A Helical Minibinder on the Surface of ApaG

The starting design was an 87-residue helical minibinder that lay against the strands and adjoining loops of ApaG, a Co2+/Mg2+ efflux protein from a Myxococcales bacterium. All structures and binding outcomes described here were computed, and none was measured in an assay.

Target sequence: MSRRQHGILVTARAQYIPEQSDPAQHRWFFAYRVRILNQGHFPAKVLRRHWVISNGRGEVEEIEGEGVIGATPWLPPTAAFEYTSFCPLPTPNGMMRGGLSLVRDDGQEFQVEIPAFELVSSEELLQ

Starting binder sequence: DPEVEANSAFLGVLQVALLKVRAQAPKKSPEVIEEKTMNVLERFLREAKANPEVSPQVPENIKEMIQVLKEKGSIDAVIKLLKSFLV

Modelled complex:
């Protein structure tokens, strides 16, 4: 999934990690990869992220954090920042959506959305 | 970015370790869960300090998790804090 806002293009996708999962203990573990590309004409810095995570029972968790995995990447025009992280679910499937807060070099803060993407275990796909 | 990838991988393994401890909570006293949680955090703190591939922020994140455990006695509070660093 991808979305472009303020010249910033964000894509995200998830992959099920069976070797770190234990369905008998109600743990489904997913990796997800985010790419943040500045297609605009001005540099920007990623400051914060916000996630809304829903599981297969309709339960919702919200997470907010500074930066992305200890980094506040500075993105000049054409630059991209890409990272992998992990999301556990208590169900075999769910969904993530969110947003990033960024700042331009003139101090203007703005937000971009991270489009919703699904977390689906490989057991679901085989049925 | 290799440092960010290393940080994420390291904290991801910690996340799984903490979730395994939390899965024991229905069968164990809160004191046992807190002790197991502290043991995991102290082990990962030592490993993070010895790992040149992770940034110095990772040991600091773990120290903050240890402090939350001391203050609240709750593995759920520790996991919530970890998610703010990782997820």

Target residues are labeled as such throughout, and all others belong to the binder. At the N-terminus, D1 and V4 rested on target F81, with V4 also meeting target I69. Along helix 1, E5 formed a salt bridge with target R33, and S8 hydrogen-bonded to the backbone of target T84. Q15, V16 and L19 covered a patch formed by target Q20, R27, F29 and P88, while K20 lay near the like charge of target R27. At the C-terminal end, K83 paired with target E61, K83 and V87 leaned on target I63, and the backbone of S84, L86 and V87 made hydrogen bonds across the interface. Each variant was built on and compared with the best design so far, called the template.

The substitution S8V was computed to be strongly unfavorable. Serine had bonded to the backbone of target T84, and with valine the binder could not be placed reliably. Valine lacks a hydroxyl and branches close to the main chain, so either lost bonding or crowding could have been responsible.

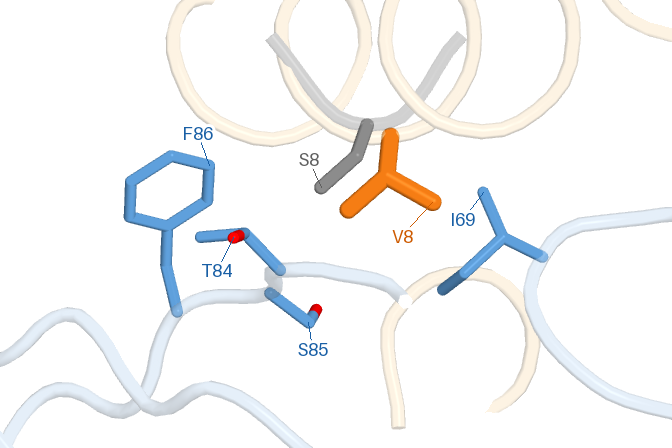
S8V is laid onto the template's pose near target I69, T84, S85 and F86, with the old side chain gray, the new one orange and target residues blue. These views use one predicted model apiece and draw its polar contacts as dashes; some don't hold up in repeat predictions, and the text doesn't count them.

D1S gave a better predicted binder and became the template. Serine rested on target F81 just as aspartate had, so the contacts did not explain the gain. A neutral residue may simply be easier than a charged one to accommodate beside an aromatic ring.

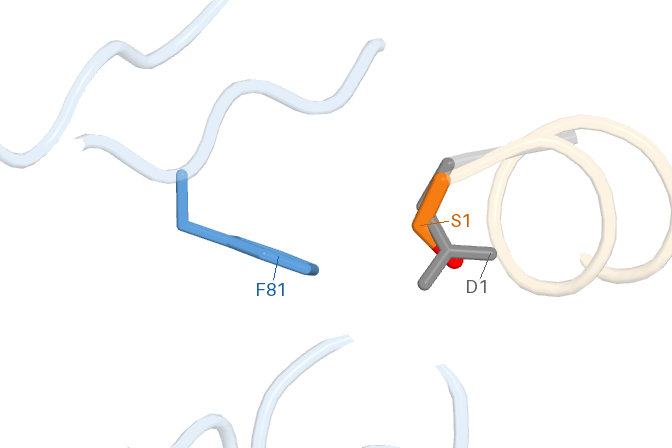
D1S is shown beside target F81.

V54L was computed to be about neutral and was not kept. Neither side chain at this loop position made a lasting contact with ApaG. Some contacts changed elsewhere, with S8 replacing V4 against target I69, but to no net effect.

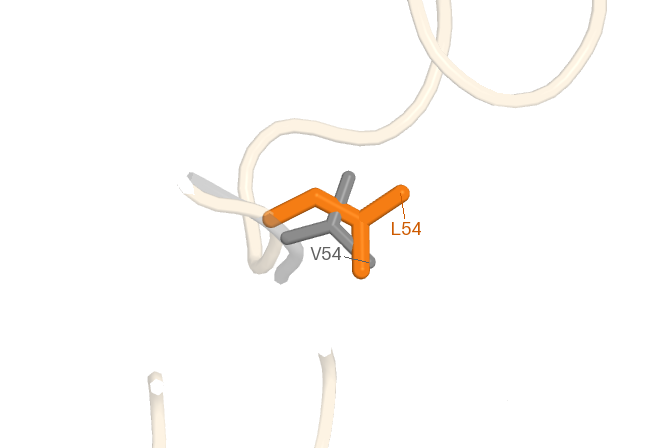
V54L is shown, with no target residue close enough to draw.

V4I+N7Q+F85Y was a much poorer predicted binder. In the template, V4 lay against target I69 and F81, while N7 and F85 grazed target I69. The variant had no dependable binding mode. Larger side chains may have crowded that target loop, but no single substitution could be blamed.

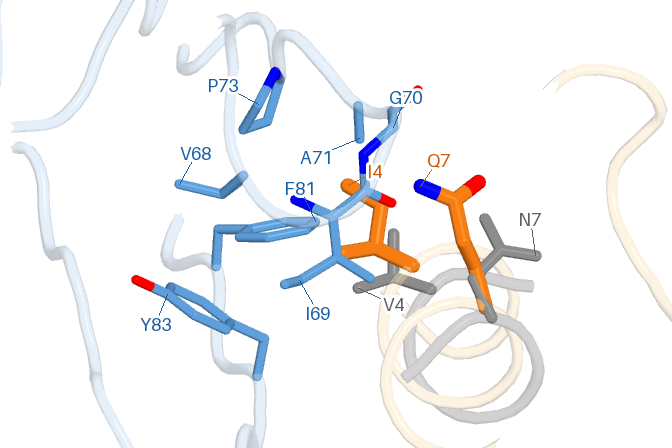
V4I and N7Q are laid onto the template's pose near target I69, G70, F81 and Y83.

N7D alone was computed to be highly unfavorable. Asparagine had only brushed target I69, yet with aspartate the whole binder shifted. V4 left target F81, E5 lost its salt bridge to target R33, and S8 lost its bond to target T84. New contacts with target F86 and W51 apparently did not compensate.

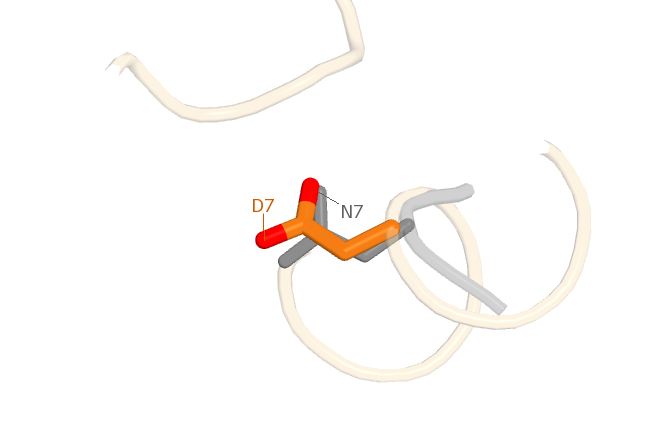
N7D is shown with the old binder laid onto the new pose and no target residue in drawing range.

Q57T+V68A was computed to be favorable, and both helix 3 substitutions joined D1S in the template. T57 reached target G70, whereas glutamine had made no stable contact, and position 68 stayed out of the interface. S8 took over from V4 against target I69. The new threonine contact may have helped, although its effect was not separated from that of V68A.

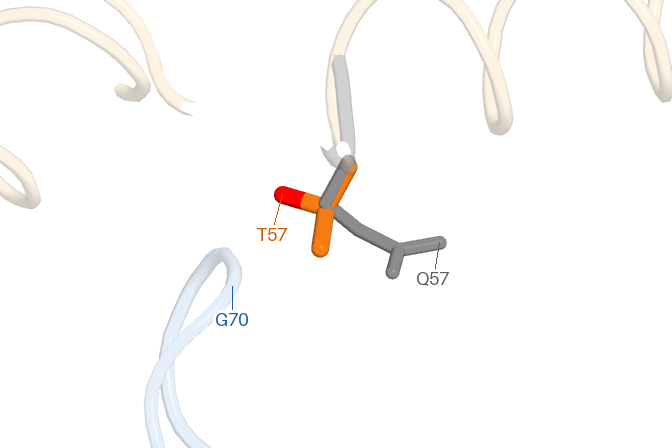
Q57T is shown beside target G70.

With V4F, the design became a far poorer predicted binder. Valine had sat on target F81, but phenylalanine lay against target I69, S85 and F86 in a shifted pose. S1 also left target F81, and E5 lost its bonds to target R33 and T84. The ring seemed to find new partners at the expense of the original alignment of helix 1.

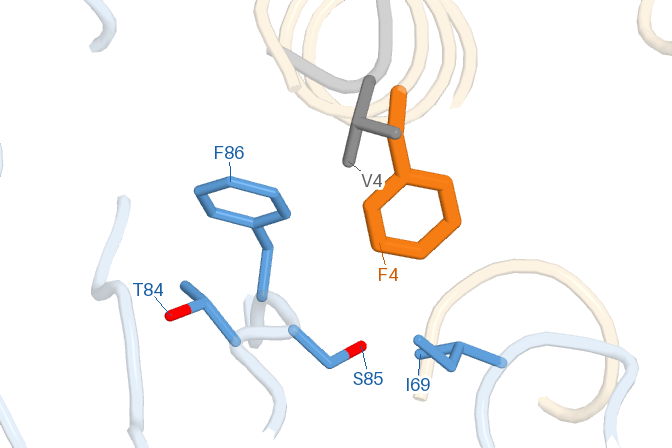
V4F is shown near target I69, T84, S85 and F86, with the old binder laid onto the new pose.

V13P+P56D was computed to be markedly unfavorable. Neither position engaged ApaG before or after, but the hydrogen bonds from E5 to target T84 and from S84 to target R49 disappeared. Proline cannot donate a helical backbone hydrogen bond, so distortion of helix 1 was plausible, though P56D in helix 3 may also have contributed.

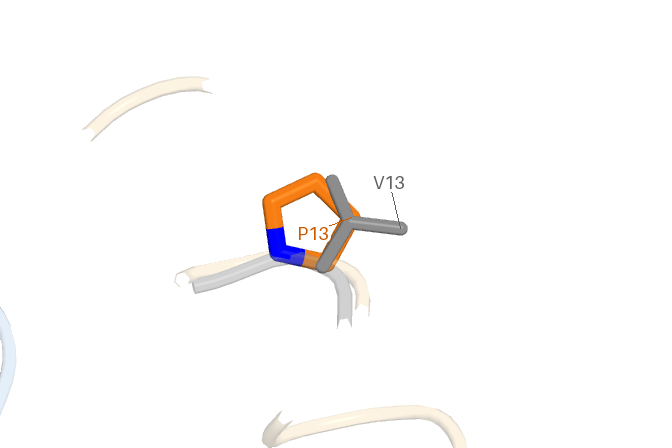
V13P is shown, with no target residue near enough to appear.

N7D+V13P made a much poorer predicted binder. In this template N7 hydrogen-bonded to the backbone of target I69, which D7 merely skimmed. S8 also parted from target I69, and T57 from target G70. Aspartate lacks the amide donor of asparagine, but that loss could not be disentangled from the proline's effect on the helix.

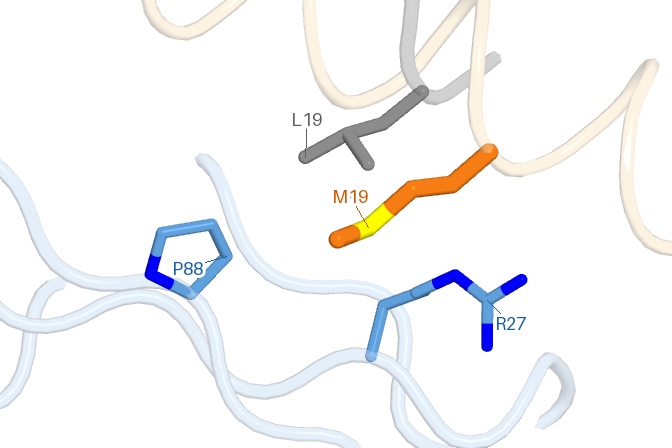
L19M is shown beside target R27 and P88.



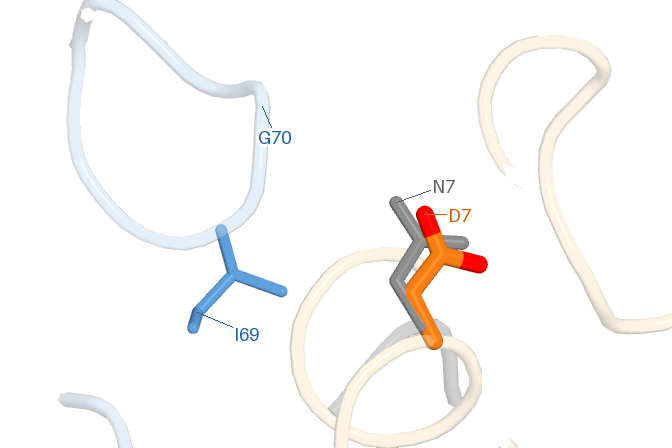
N7D is shown beside target I69 and G70.

The calculation rated S8T strongly unfavorable. Serine had fitted against target I69 while bonding to the backbone of target T84, and threonine left the binder without a well-defined position. Threonine keeps a hydroxyl but branches like valine. Together, the S8T and S8V results suggested that this site had too little room for a branched side chain.

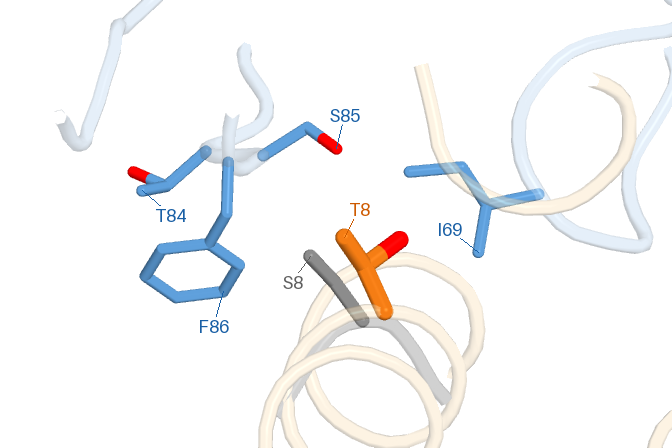
S8T is laid onto the template's pose near target I69, T84, S85 and F86.

K20E was a far poorer predicted binder. Lysine had made only glancing contact with target R27, and glutamate might in principle have turned repulsion into attraction. Instead, no reliable complex emerged, a result that the local contacts did not explain.

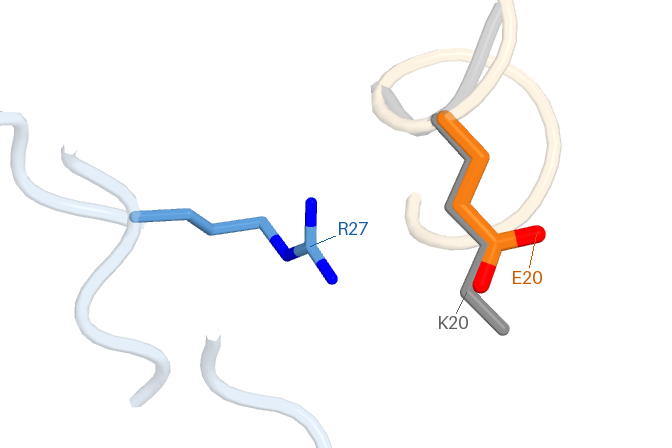
K20E is laid onto the template's pose beside target R27.

E5N+G12E+F85M was computed to be very unfavorable. The binder's placement became uncertain. Asparagine could not reproduce the salt bridge from E5 to target R33, and glutamate added bulk and charge where G12 had lain close to target F29 and F86. Either could have mattered, as could the change at F85, whose backbone had bonded to target R49.

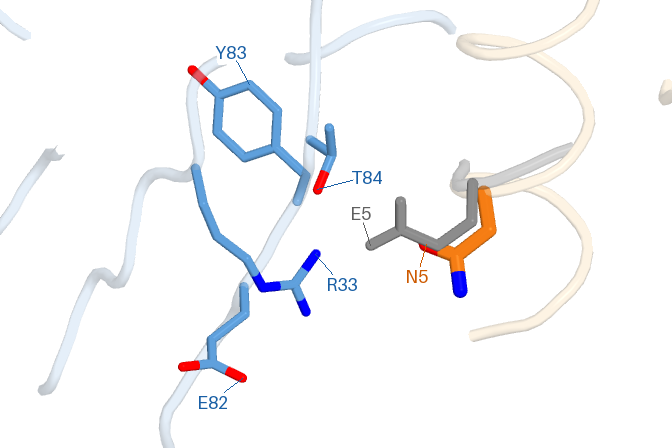
E5N is laid onto the template's pose near target R33, E82, Y83 and T84.

L11K+V16I yielded a much poorer predicted binder. The substituted positions kept their partners: K11 stayed at the fringe of target I69, and I16 still met target Q20 and F29. Their neighbors changed more, as N7 and S8 lost their hold on target I69 and Q15 left target F29. This suggested that helix 1 was less well seated, through either substitution or both.

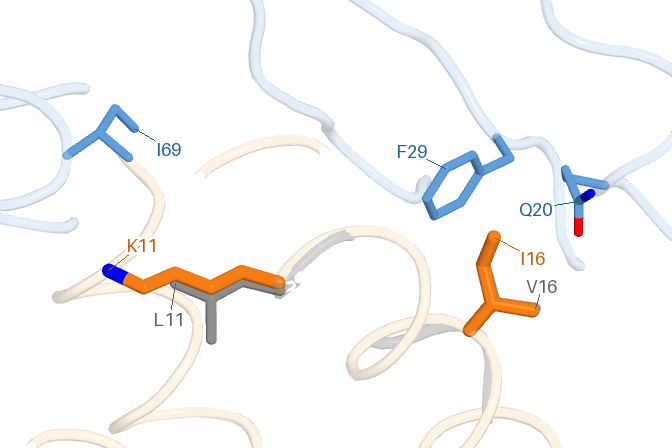
V16I and L11K are shown with target Q20, F29 and I69.

S1M+Q15N+K20L was computed to be strongly unfavorable. M1 lost the contact with target F81, the shorter N15 kept target P88 but not F29, and L20 grazed target Q25 instead of R27. The binder shifted, gaining a salt bridge from R22 to target E61 while E5 let go of target R33 and T84. The individual contributions were unresolved.

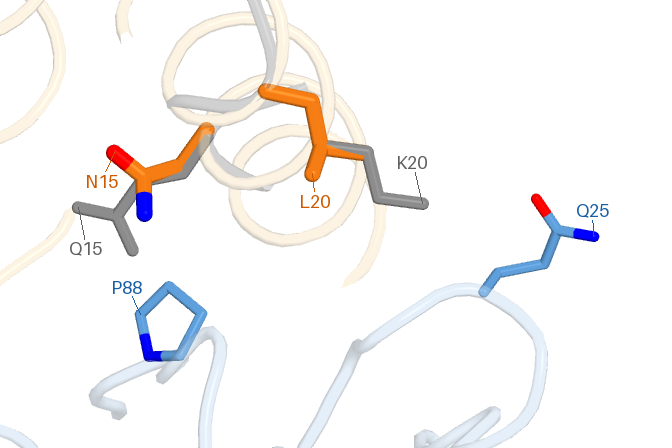
Q15N and K20L are shown near target Q25 and P88, with the old binder laid onto the new pose.

V4W+F85T+V87W was a far poorer predicted binder. W4 stayed on target F81, and T85 kept the backbone bond to target R49. At the C-terminus, where valine had lain against target Y32 and I63, W87 spread over target I53, I63, F86, C87 and P88 and added hydrogen bonds. However, S1 left target F81, and E5 and N7 lost their bonds to the target backbone. The richer contacts at one end apparently did not offset losses at the other.

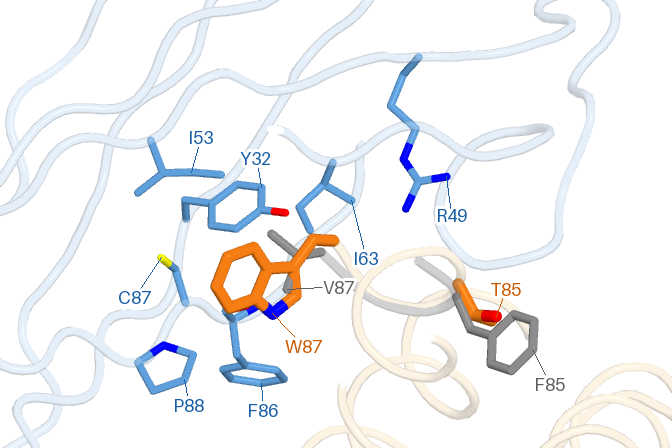
V87W and F85T are shown among target Y32, R49, I53, I63, F86, C87 and P88.

For E5Y+K20W, the computed effect was highly unfavorable. No trustworthy pose remained. Tyrosine removed the charge that had paired with target R33, and tryptophan added bulk near target R27. Loss of the salt bridge was a reasonable explanation, but K20E had shown that position 20 was sensitive too.

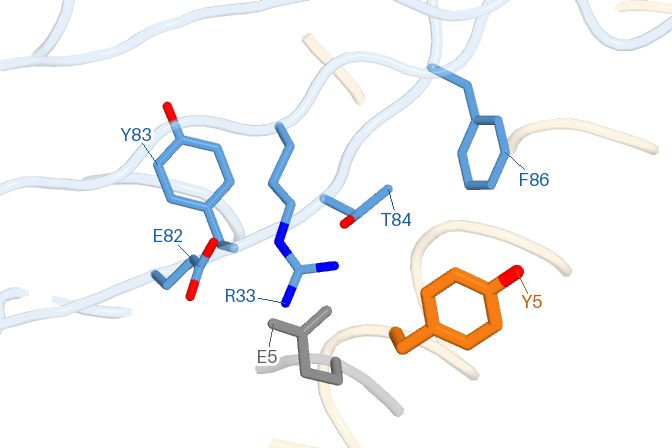
E5Y is shown near target R33, E82, Y83, T84 and F86.

E5K+A23T+L86E produced a much poorer predicted binder. It could not be positioned with any certainty. Lysine put a positive charge where E5 had faced target R33, and glutamate introduced a negative one at L86, whose backbone had bonded to target S85. A23 had only skirted target Q25. Repulsion at position 5 was a plausible cause, though not an isolated one.

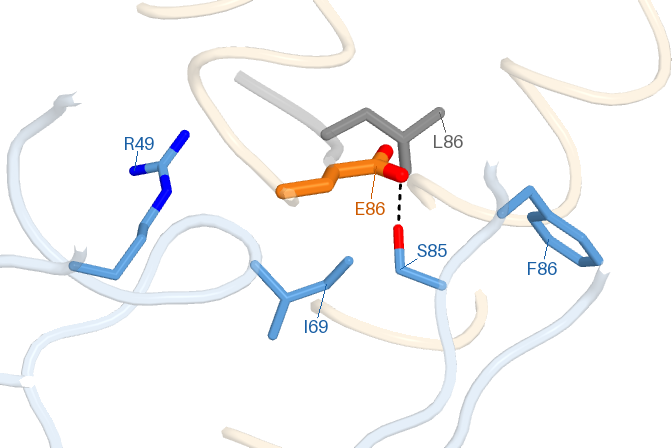
L86E is shown near target R49, I69, S85 and F86.

N7D+Q15L+I75V was computed to be favorable and became the template. L15 lay on target F29 and P88 as glutamine had, now matching those nonpolar rings with a nonpolar side chain. D7 gave up the hydrogen bond to target I69, and position 75 in helix 4 remained outside the interface. V4 regained target I69 and the K83 backbone bonded to target R49, while T57 left target G70. Because N7D alone had been unfavorable on an earlier template, Q15L was a plausible source of the gain, but it was never tested separately.

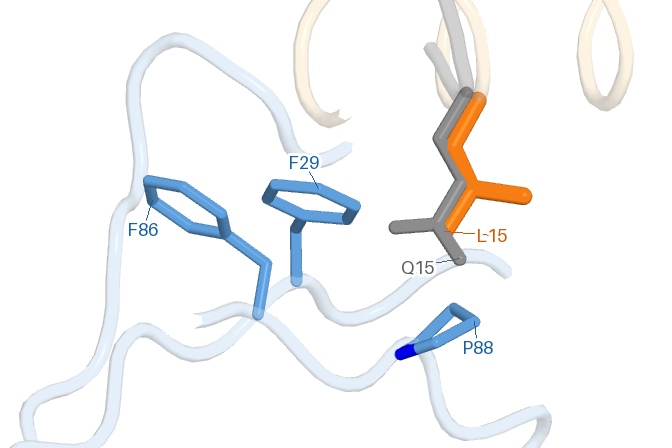
Q15L is shown with target F29, F86 and P88.

The best design overall carried D1S+N7D+Q15L+Q57T+V68A+I75V. It was a far better predicted binder than the starting design, and its interface was modelled with confidence. One further variant, E5D+L19M+F85M, had been tried between V13P+P56D and N7D+V13P and was a much poorer predicted binder with no dependable pose. It shortened the acid that reached target R33 and T84, replaced the leucine lying on target R27 and P88, and removed the ring of F85, so the cause was not isolated.

Final binder sequence: SPEVEADSAFLGVLLVALLKVRAQAPKKSPEVIEEKTMNVLERFLREAKANPEVSPTVPENIKEMIQALKEKGSVDAVIKLLKSFLV

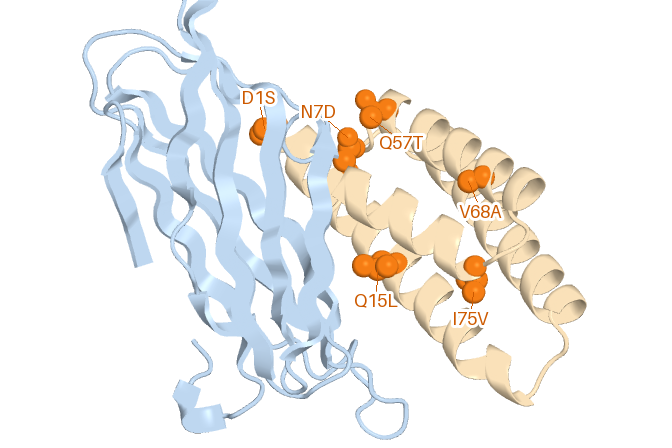
The final complex is shown with the target pale blue, the binder pale orange and the side chains that differ from the start as orange spheres.

The predictions favored a binder that laid helix 1 closely along ApaG. That meant serine rather than aspartate at position 1 and a compact valine at position 4, both against target F81. It also meant glutamate at position 5 for target R33, and a small, unbranched serine at position 8 for the backbone of target T84. Aliphatic residues at positions 15, 16 and 19 suited the patch around target F29 and P88. At the other end, the favored design kept lysine at position 83 for target E61, valine at position 87 on target I63, and backbone hydrogen bonds to target R49 and S85.

The predictions disfavored branching at position 8, phenylalanine at position 4 and glutamate at position 20. Every combination that replaced E5, enlarged V4 or put proline into helix 1 also fared poorly, while aspartate at position 7 depended on its context. Added contacts brought no predicted benefit when the start of helix 1 lost its hold on target F81, R33 or T84.